# Nanobody contacts on a leucine-rich repeat surface

A protein surface rich in hydroxyls, amides and charges is already well served by water. A binder must replace the hydrogen bonds it displaces, complement the charges and cover what little nonpolar area is exposed. This is the problem posed by the chosen site on a leucine-rich repeat domain-containing protein from Bacteroides salyersiae. All structures and outcomes here are computed, and none is measured.

Target sequence: MSGYGPFEGCNNLKKVVIGNGLTDLTGSIFQGKTNLTEVILGENITTIGSSCFMGCTGLEKITLPKKLRNINGAAFLGCSNLRTIEMPDSLRTLKDQVFEGCGNLQSIILADSLTGEIGNRAFYNCKSLTTITIPDKAESIGQYVFSGCSALEEIIIGNGVKSISGYGPFEGCNNLKKVVIGNGLTDLTGSIFQGKTNL

Starting nanobody (VHH): EVQLVESGGGLVQAGGSLRLSCAASGFTLSEVQTYWYRQAPGKEREWVAAISPQGFTSYADSVKGRFTISRDNSKNTVYLQMNSLKPEDTAVYYCNVRVDLPDGDEEKYWGQGTQVTVSS

In silico complex, binder last:
């Protein structure tokens, strides 16, 4: 079970260096550390726990460890100054709300290894994101995943995606111009592209 | 033993208010993400609101400004205050908790739900 972590009350925390002994960052460990700007993660980390960097509004960049397989729910929720993040080739999961409110996130390349569902609201209000490719091994797109991605112009949906939620995955994507849908999708609800005048 | 119990549902006229409660046992709500979902008959269960361990709140656009999620740590209880209710808010409302497990696993716990019915 993730907890509030050992740094509760350390409101002026600016720099964290995590050595190579850890494999999991405990959930919530840096939640709300608005002054945290420099994070150096140990190379053996395979999991970033739920809400780990939630509300780290001072964080502009972070280097993800090469062995990272899992980013759990809301891990970067509200990292409003995060600009770019390169996903390691080992990443397997992207859970609910991971990049919700990352309004300065300009680009992200999702690893080909990514499987399963793209979690609910994973990119909610990523207002600076212009293009994204859902890799072929991802199986579904959850609720509100790209809602509020007002700068999004192009999405490529990989061949493994078999379902897209009917609850607003593209709500507010009013600049969307190009959608490429891969071979796996067998049902397309009529409302998910409602109101997209530039498509 | 982990248990989530929702209460506070009922029948209300459009424009009215209700407060839902989710009481937890077997874990501490201030240490986990807590969610409200809702499900109308024949529809996919819809994400409604979330509250983080630190108290950050998130809302679906359909309820923003009308619903407020909150937590009372002394009672280990999360609430959903629902104002300006509309007939389209009619649903069974579920409390949900996500708990990290080792190796990136996640356990999801659901309550049994409480019915909200909004009449026109």
């Amino acid at each position: 079970m993730s907890g509030y972590g050992p740094f509760e009350g350390c409101n002026n925390l600016k720099k964290v260096v995590i050595g190579n002994g850890l494999t999991d960052l405990t959930g919530s460990i840096f939640q709300g550390k608005t002054n945290l700007t420099e994070v150096i993660l140990g190379e053996n980390i395979t999991t970033i726990g739920s809400s780990c960097f939630m509300g780290c509004t001072g964080l502009e960049k972070i280097t993800l460890p090469k062995k990272l397989r899992n980013i759990n729910g809301a891990a970067f929720l509200g990292c409003s100054n995060l600009r770019t993040i390169e996903m390691p080739d080992s990443l397997r999961t992207l859970k609910d709300q991971v990049f919700e409110g990352c309004g300065n996130l300009q680009s992200i390349i999702l690893a080909d290894s990514l499987t399963g569902e793209i979690g609910n609201r994973a990119f909610y209000n990523c207002k600076s994101l212009t293009t994204i490719t859902i890799p072929d091994k991802a199986e579904s797109i959850g609720q509100y995943v790209f809602s509020g991605c007002s700068a999004l112009e192009e999405i490529i949906i990989g061949n493994g995606v078999k379902s897209i939620s009917g609850y607003g995955p593209f709500e507010g994507c009013n600049n969307l111009k190009k959608v490429v849908i891969g071979n796996g999708l067998t049902d397309l609800t009529g409302s998910i592209f409602q109101g997209k005048t530039n498509l | 033993e982990v248990q989530l119990v929702e209460s506070g549902g009922g029948l209300v006229q459009a424009g009215g208010s209700l407060r839902l409660s989710c009481a937890a046992s077997g874990f501490t709500l201030s240490e986990v993400q807590t969610y409200w979902y809702r499900q109308a008959p024949g529809k996919e269960r819809e994400w409604v609101a979330a509250i983080s361990p630190q108290g950050f709140t998130s809302y679906a656009d359909s309820v923003k400004g009308r619903f407020t999620i909150s937590r009372d740590n002394s009672k280990n209880t999360v609430y959903l205050q629902m104002n300006s209710l509309k007939p389209e808010d009619t649903a069974v409302y579920y409390c949900n908790v996500r708990v990290d497990l080792p190796d990136g696993d996640e356990e999801k716990y659901w309550g049994q739900g409480t019915q909200v019915t909004v009449s026109s």

Numbering is sequential along each chain and follows no antibody scheme. All mutations are in the binder, and each design is compared with the reference, the best design up to that point. Initially, the binder meets the target through its framework and two of its three variable loops, CDR2 and CDR3.

## CDR3 and the flanking loops

Modeling suggests that mutating aspartate 100 to histidine in CDR3 increases affinity. The aspartate hydrogen-bonds to target Ser50 and Asn72, whereas the histidine only grazes target Asp24, Thr47 and Asn72. The backbone of binder Gly104 also trades its bonds to target Thr47 and Lys95 for one to Asn72. Removing a negative charge near target Asp24 may help, but the contacts do not clearly explain the gain. This design becomes the reference.

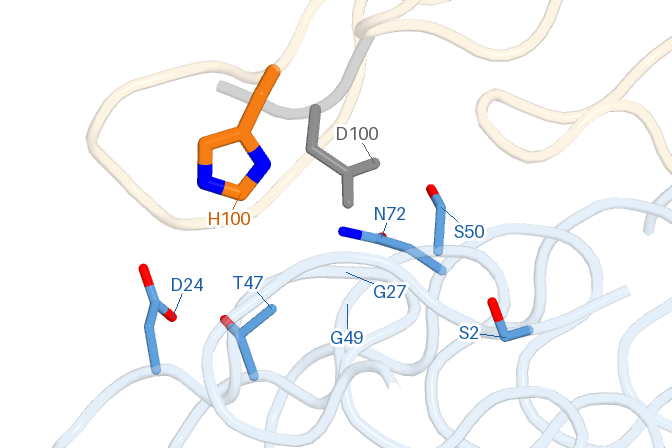
Aspartate 100 to histidine near target Asp24, Thr47, Ser50 and Asn72, with the old side chain gray, the new one orange and target residues blue. Throughout, dashed lines are the polar contacts of just the one model drawn; the text follows the consensus of the predictions, so the two can differ.

The design combining serine 52 to arginine in CDR2 with aspartate 103 to phenylalanine in CDR3 shows greatly reduced predicted binding. In the reference, the serine lies lightly against target Ser51 and Met54, and the aspartate's backbone bonds to target Asn70. The variant cannot be placed reliably. Either larger side chain might disturb the fit.

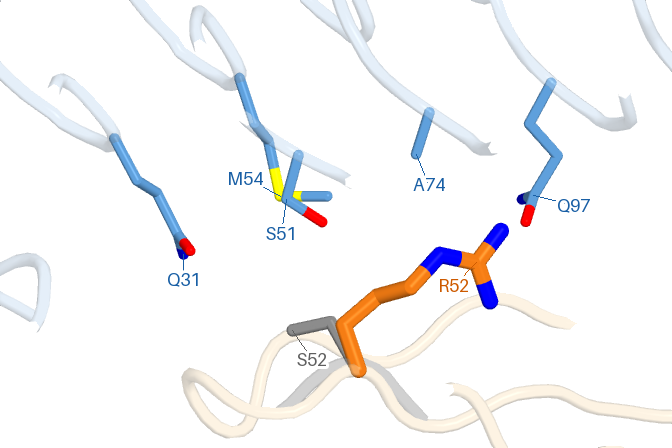
Serine 52 to arginine, laid onto the reference pose near target Gln31, Ser51 and Met54.

Against the target, the glutamate 106 to glutamine variant is predicted to perform far worse than the reference. This CDR3 glutamate hydrogen-bonds to target Ser50 and rests against Asn72, while the glutamine design has no dependable binding mode. Because the two side chains are similar in size, the carboxylate's charge or its ability to accept hydrogen bonds probably matters.

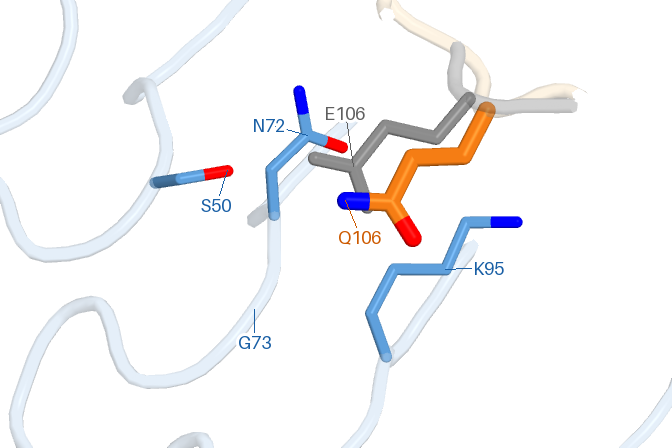
Glutamate 106 to glutamine, laid onto the reference pose near target Ser50, Asn72 and Lys95.

Modeling suggests a large loss of affinity when tyrosine 35 to serine in CDR1 accompanies phenylalanine 56 to glutamate in CDR2. The tyrosine only brushes target Asp96 and Gln97, but the phenylalanine covers target Met54 and Leu77. No credible complex emerges. A charge would suit that nonpolar patch poorly, although the two mutations cannot be separated here.

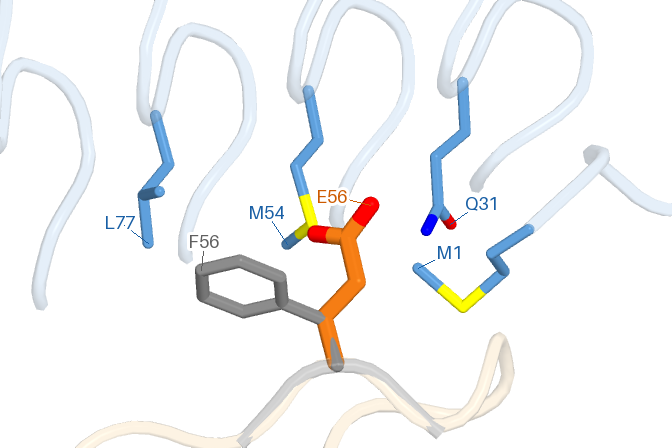
Phenylalanine 56 to glutamate, laid onto the reference pose near target Met54 and Leu77.

## The tip of CDR3 and position 52

The design with serine 52 to glycine and aspartate 103 to glutamate shows reduced predicted binding. The glycine makes no lasting contact, and the glutamate forms a salt bridge with target Arg69 in place of the backbone bond to Asn70. Binder Glu106 gains a bridge to target Lys95, but binder Asp105 and Lys108 lose theirs to target Lys95 and Glu117. The new ion pairs apparently do not repay the disruption.

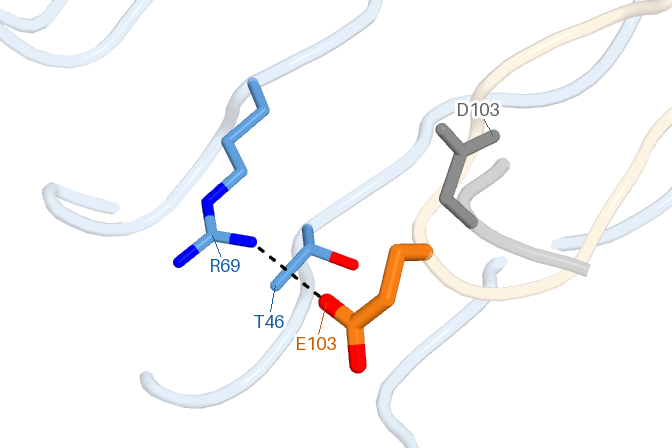
Aspartate 103 to glutamate near target Thr46 and Arg69.

Combining glycine 104 to isoleucine with aspartate 105 to glutamate gives a design expected to perform worse than the reference. The glycine's backbone bond to target Asn72 gives way to a faint contact with Asn70. The longer acid lies against target Thr93 instead of pairing with Lys95. This turn may need a flexible glycine, a short acid or both.

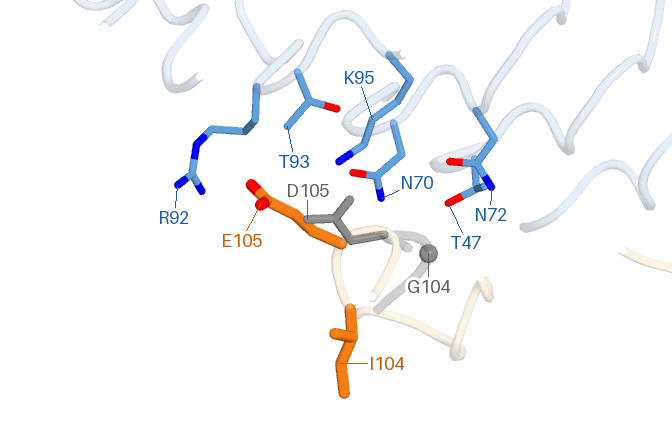
Glycine 104 to isoleucine and aspartate 105 to glutamate near target Asn70, Asn72, Thr93 and Lys95.

## CDR1 and neighboring loop positions

Modeling suggests that the binder gains affinity upon mutation of glutamine 33 to leucine in CDR1. The glutamine skims target Ser50, Ser51, Gly73, Ala74 and Gln97, while the leucine settles against Gly73 and Ala74. These small residues plausibly offer a surface better suited to a hydrocarbon than an amide. Although binder Gln54 loses contacts with target Tyr4 and Ser28, this design becomes the reference.

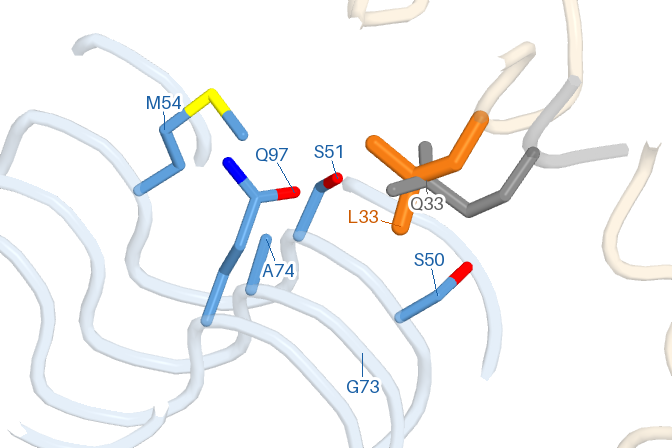
Glutamine 33 to leucine near target Ser50, Gly73 and Ala74.

On this reference, the glutamate 106 to glutamine variant shows sharply reduced predicted binding. The glutamate now lies against target Asn72 and bonds to the backbone of Gly73. The amide again leaves the complex without a reliable geometry, consistent with a need for the carboxylate.

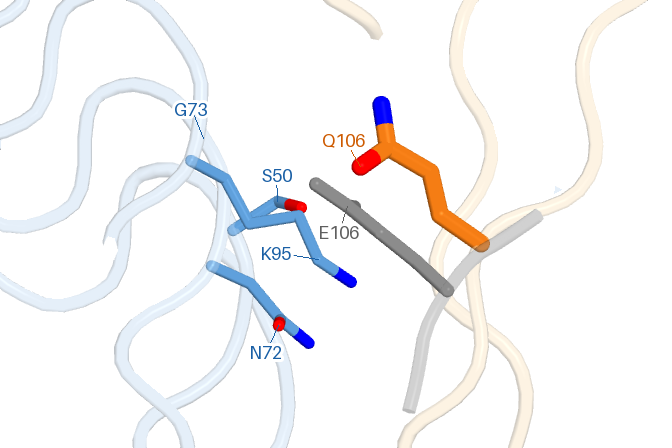
Glutamate 106 to glutamine, near target Asn72, Gly73 and Lys95.

The phenylalanine 56 to methionine variant is predicted to perform on par with the reference. Methionine keeps the contact with target Met54 but loses Leu77, and binder Gln54 regains target Tyr4. A flexible nonpolar chain seems an adequate substitute for the ring, though the reference keeps phenylalanine.

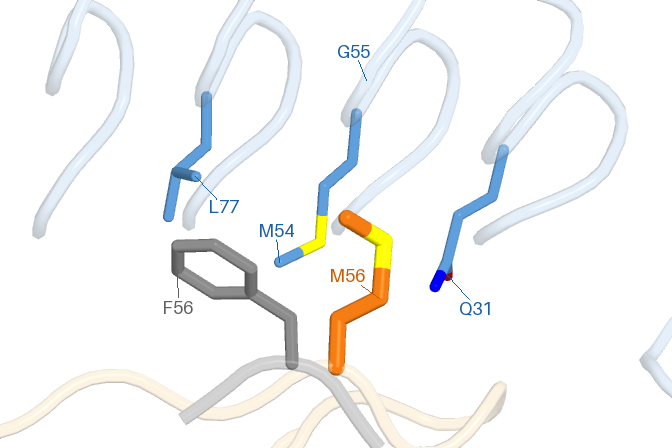
Phenylalanine 56 to methionine near target Met54 and Leu77.

Modeling suggests that mutating tyrosine 35 to phenylalanine lowers affinity. Both rings make only marginal contact with target Asp96 and Gln97. The hydroxyl may suit these polar neighbors, but no lost hydrogen bond accounts for the result.

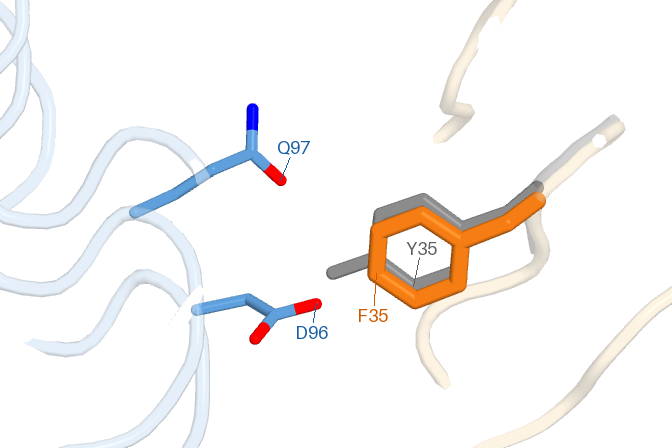
Tyrosine 35 to phenylalanine near target Asp96 and Gln97.

The valine 99 to isoleucine variant shows essentially unchanged predicted binding. Neither side chain at this CDR3 position engages the target consistently, so the extra carbon probably has nothing to cover. Valine is retained.

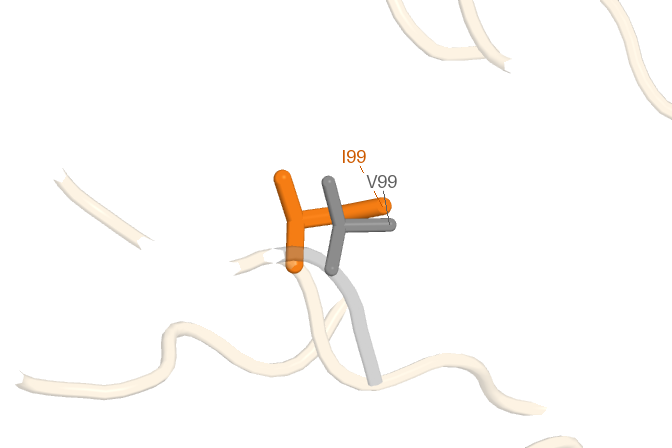
Valine 99 to isoleucine, with no target residue close enough to draw.

The design pairing leucine 33 to alanine with tyrosine 35 to serine is expected to perform worse than the reference. Both shortened side chains lose touch with the target, giving up the packing on its Gly73 and Ala74 and the light contact with Asp96 and Gln97. Binder Ser52 and Gln54 also lose packing. CDR1 appears to need enough bulk to reach this surface.

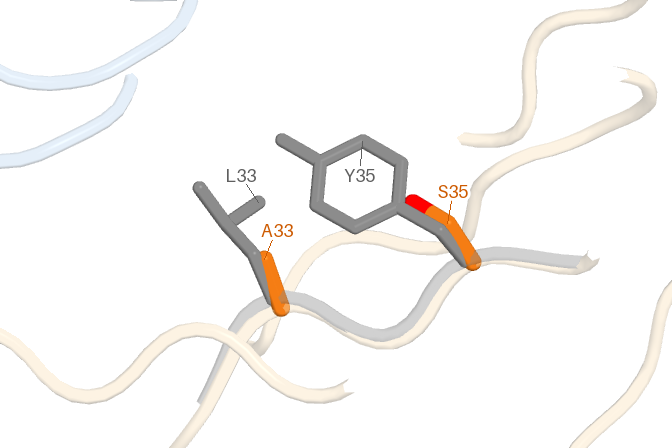
Leucine 33 to alanine and tyrosine 35 to serine, with the old binder laid onto the new pose and no target residue close enough to draw.

## The CDR2 and CDR3 faces

Modeling suggests that the binder retains its affinity when histidine 100 is mutated back to aspartate. The histidine now rests on target Thr26. The aspartate restores hydrogen bonds to target Ser50 and Asn72, while binder Lys108 loses its bridge to target Glu117. Histidine stays, but its earlier advantage seems to depend on the surrounding sequence.

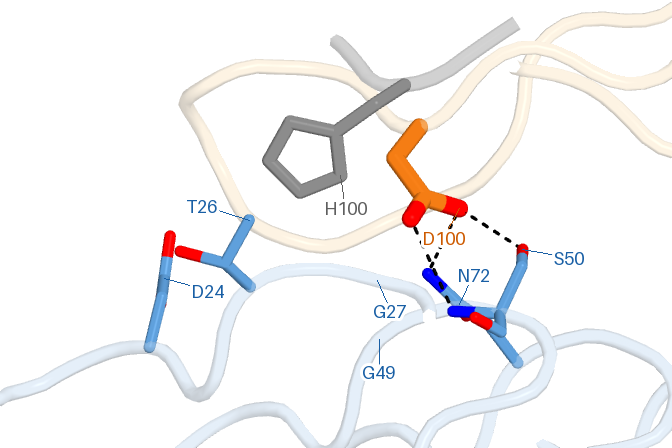
Histidine 100 to aspartate near target Thr26, Ser50 and Asn72.

The phenylalanine 56 to lysine variant shows much weaker predicted binding. The ring's packing on target Met54 and Leu77 is replaced by no trustworthy arrangement. Since the similarly flexible methionine is tolerated, the likely cause is a charge placed against nonpolar side chains.

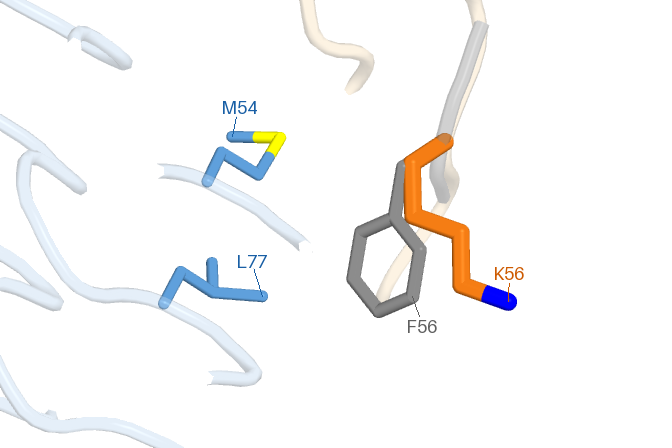
Phenylalanine 56 to lysine, laid onto the reference pose near target Met54 and Leu77.

The CDR2 design with alanine 50 to methionine and glutamine 54 to lysine is predicted to outperform the reference. The alanine just reaches target Gln97, and the methionine adds light contacts with Met54 and Leu77. The lysine preserves the glutamine's packing on target Gln31 and adds a salt bridge to Glu8. Either the added coverage or the ion pair could contribute, and both mutations enter the new reference.

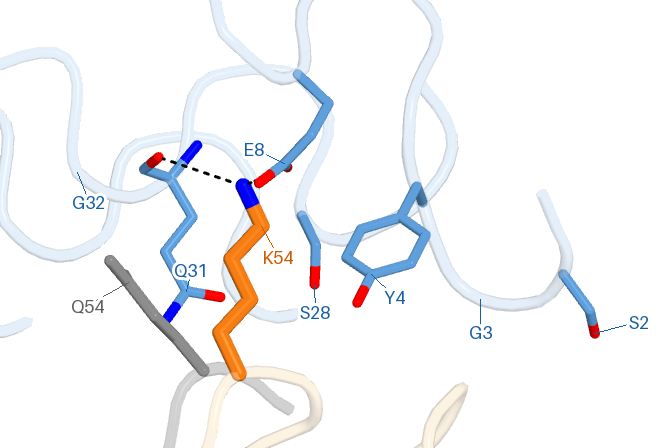
Glutamine 54 to lysine near target Glu8 and Gln31.

Modeling suggests a large drop in affinity upon mutating both aspartate 105 and glutamate 106 to threonine. Position 105 loses its salt bridge to target Lys95. Position 106 loses its bond to the target Gly73 backbone and scarcely reaches Asn72, which also loses its bond to binder Gly104. Short, neutral side chains seem unable to anchor this loop.

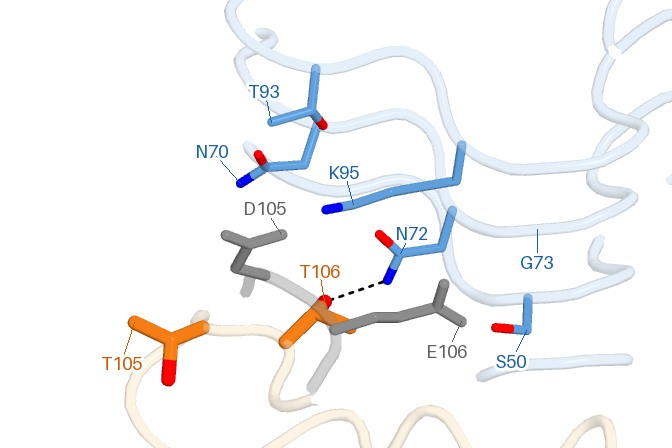
Aspartate 105 and glutamate 106 to threonine near target Asn72, Gly73 and Lys95.

In this background, the phenylalanine 56 to methionine variant shows little change in predicted binding. Methionine keeps target Met54 and exchanges Leu77 for Gln31. Binder Ser52 gains a hydrogen bond to target Gln31, while binder Lys54 loses its bridge to target Glu8. These shifts appear to balance, and phenylalanine remains.

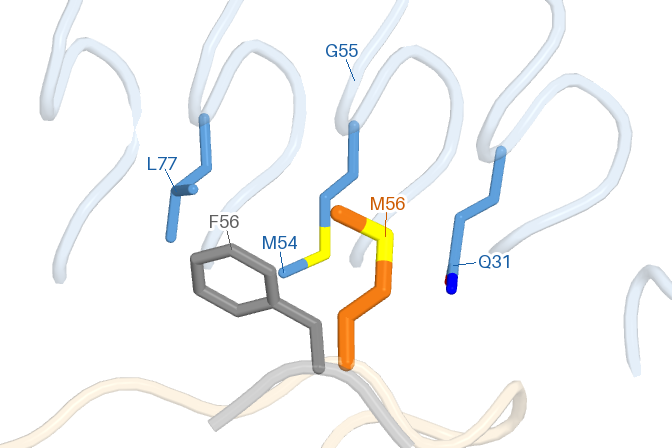
Phenylalanine 56 to methionine near target Gln31, Met54 and Leu77.

Against the target, the glutamate 106 to glutamine variant is predicted to perform worse than the current reference. Here the glutamine can be placed: it stays against target Asn72 but bonds to Ser50 instead of the Gly73 backbone. A neutral hydrogen bond apparently does not replace the carboxylate, so glutamate is kept.

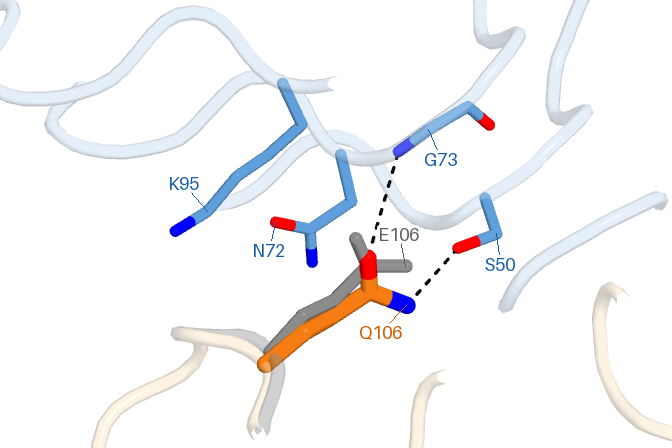
Glutamate 106 to glutamine near target Ser50, Asn72 and Gly73.

## The interface as a whole

The best design carries Leu33, Met50, Lys54 and His100. It has a confidently modeled interface and is predicted to bind far better than the starting nanobody.

Final sequence: EVQLVESGGGLVQAGGSLRLSCAASGFTLSEVLTYWYRQAPGKEREWVAMISPKGFTSYADSVKGRFTISRDNSKNTVYLQMNSLKPEDTAVYYCNVRVHLPDGDEEKYWGQGTQVTVSS

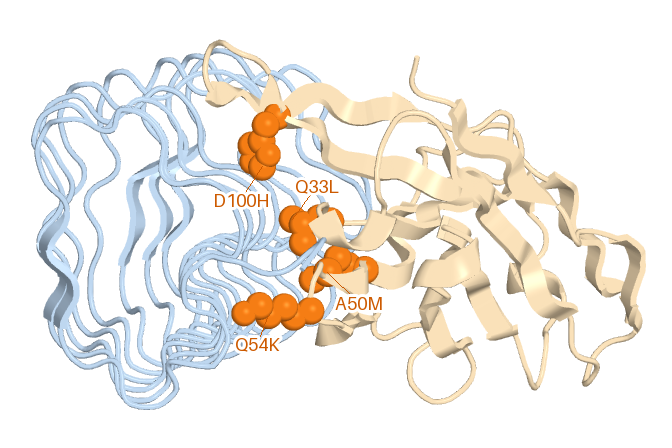
The final complex, with the target pale blue, the binder pale orange and side chains that differ from the start as orange spheres.

Much of the interface comes from binder positions that no design varies. Framework residues 44 to 47 engage target Arg121, Gln143, Tyr144 and Ser165 to Tyr167. Binder Tyr37, Ser58 and Asp61 hydrogen-bond to target Asn120, Gln97 and Tyr124, respectively, although Asp61 also sits near the like charge of target Glu171. Binder Arg98 pairs with target Asp96.

In the binder's loops, the predictions favor leucine at 33 over the target's small residues around Gly73, tyrosine at 35, and phenylalanine or methionine at 56 against target Met54. They favor methionine at 50 together with lysine at 54, the latter facing target Glu8. In CDR3 they most consistently favor glutamate at 106, beside a Gly104 and Asp105 pair that engages target Asn72 and Lys95. Position 99 accepts valine or isoleucine, and position 100 accepts histidine or aspartate once Leu33 is present. The predictions argue against a charge at 56, shrinking both CDR1 side chains, altering positions 52 and 103 together, and neutralizing the acidic end of CDR3.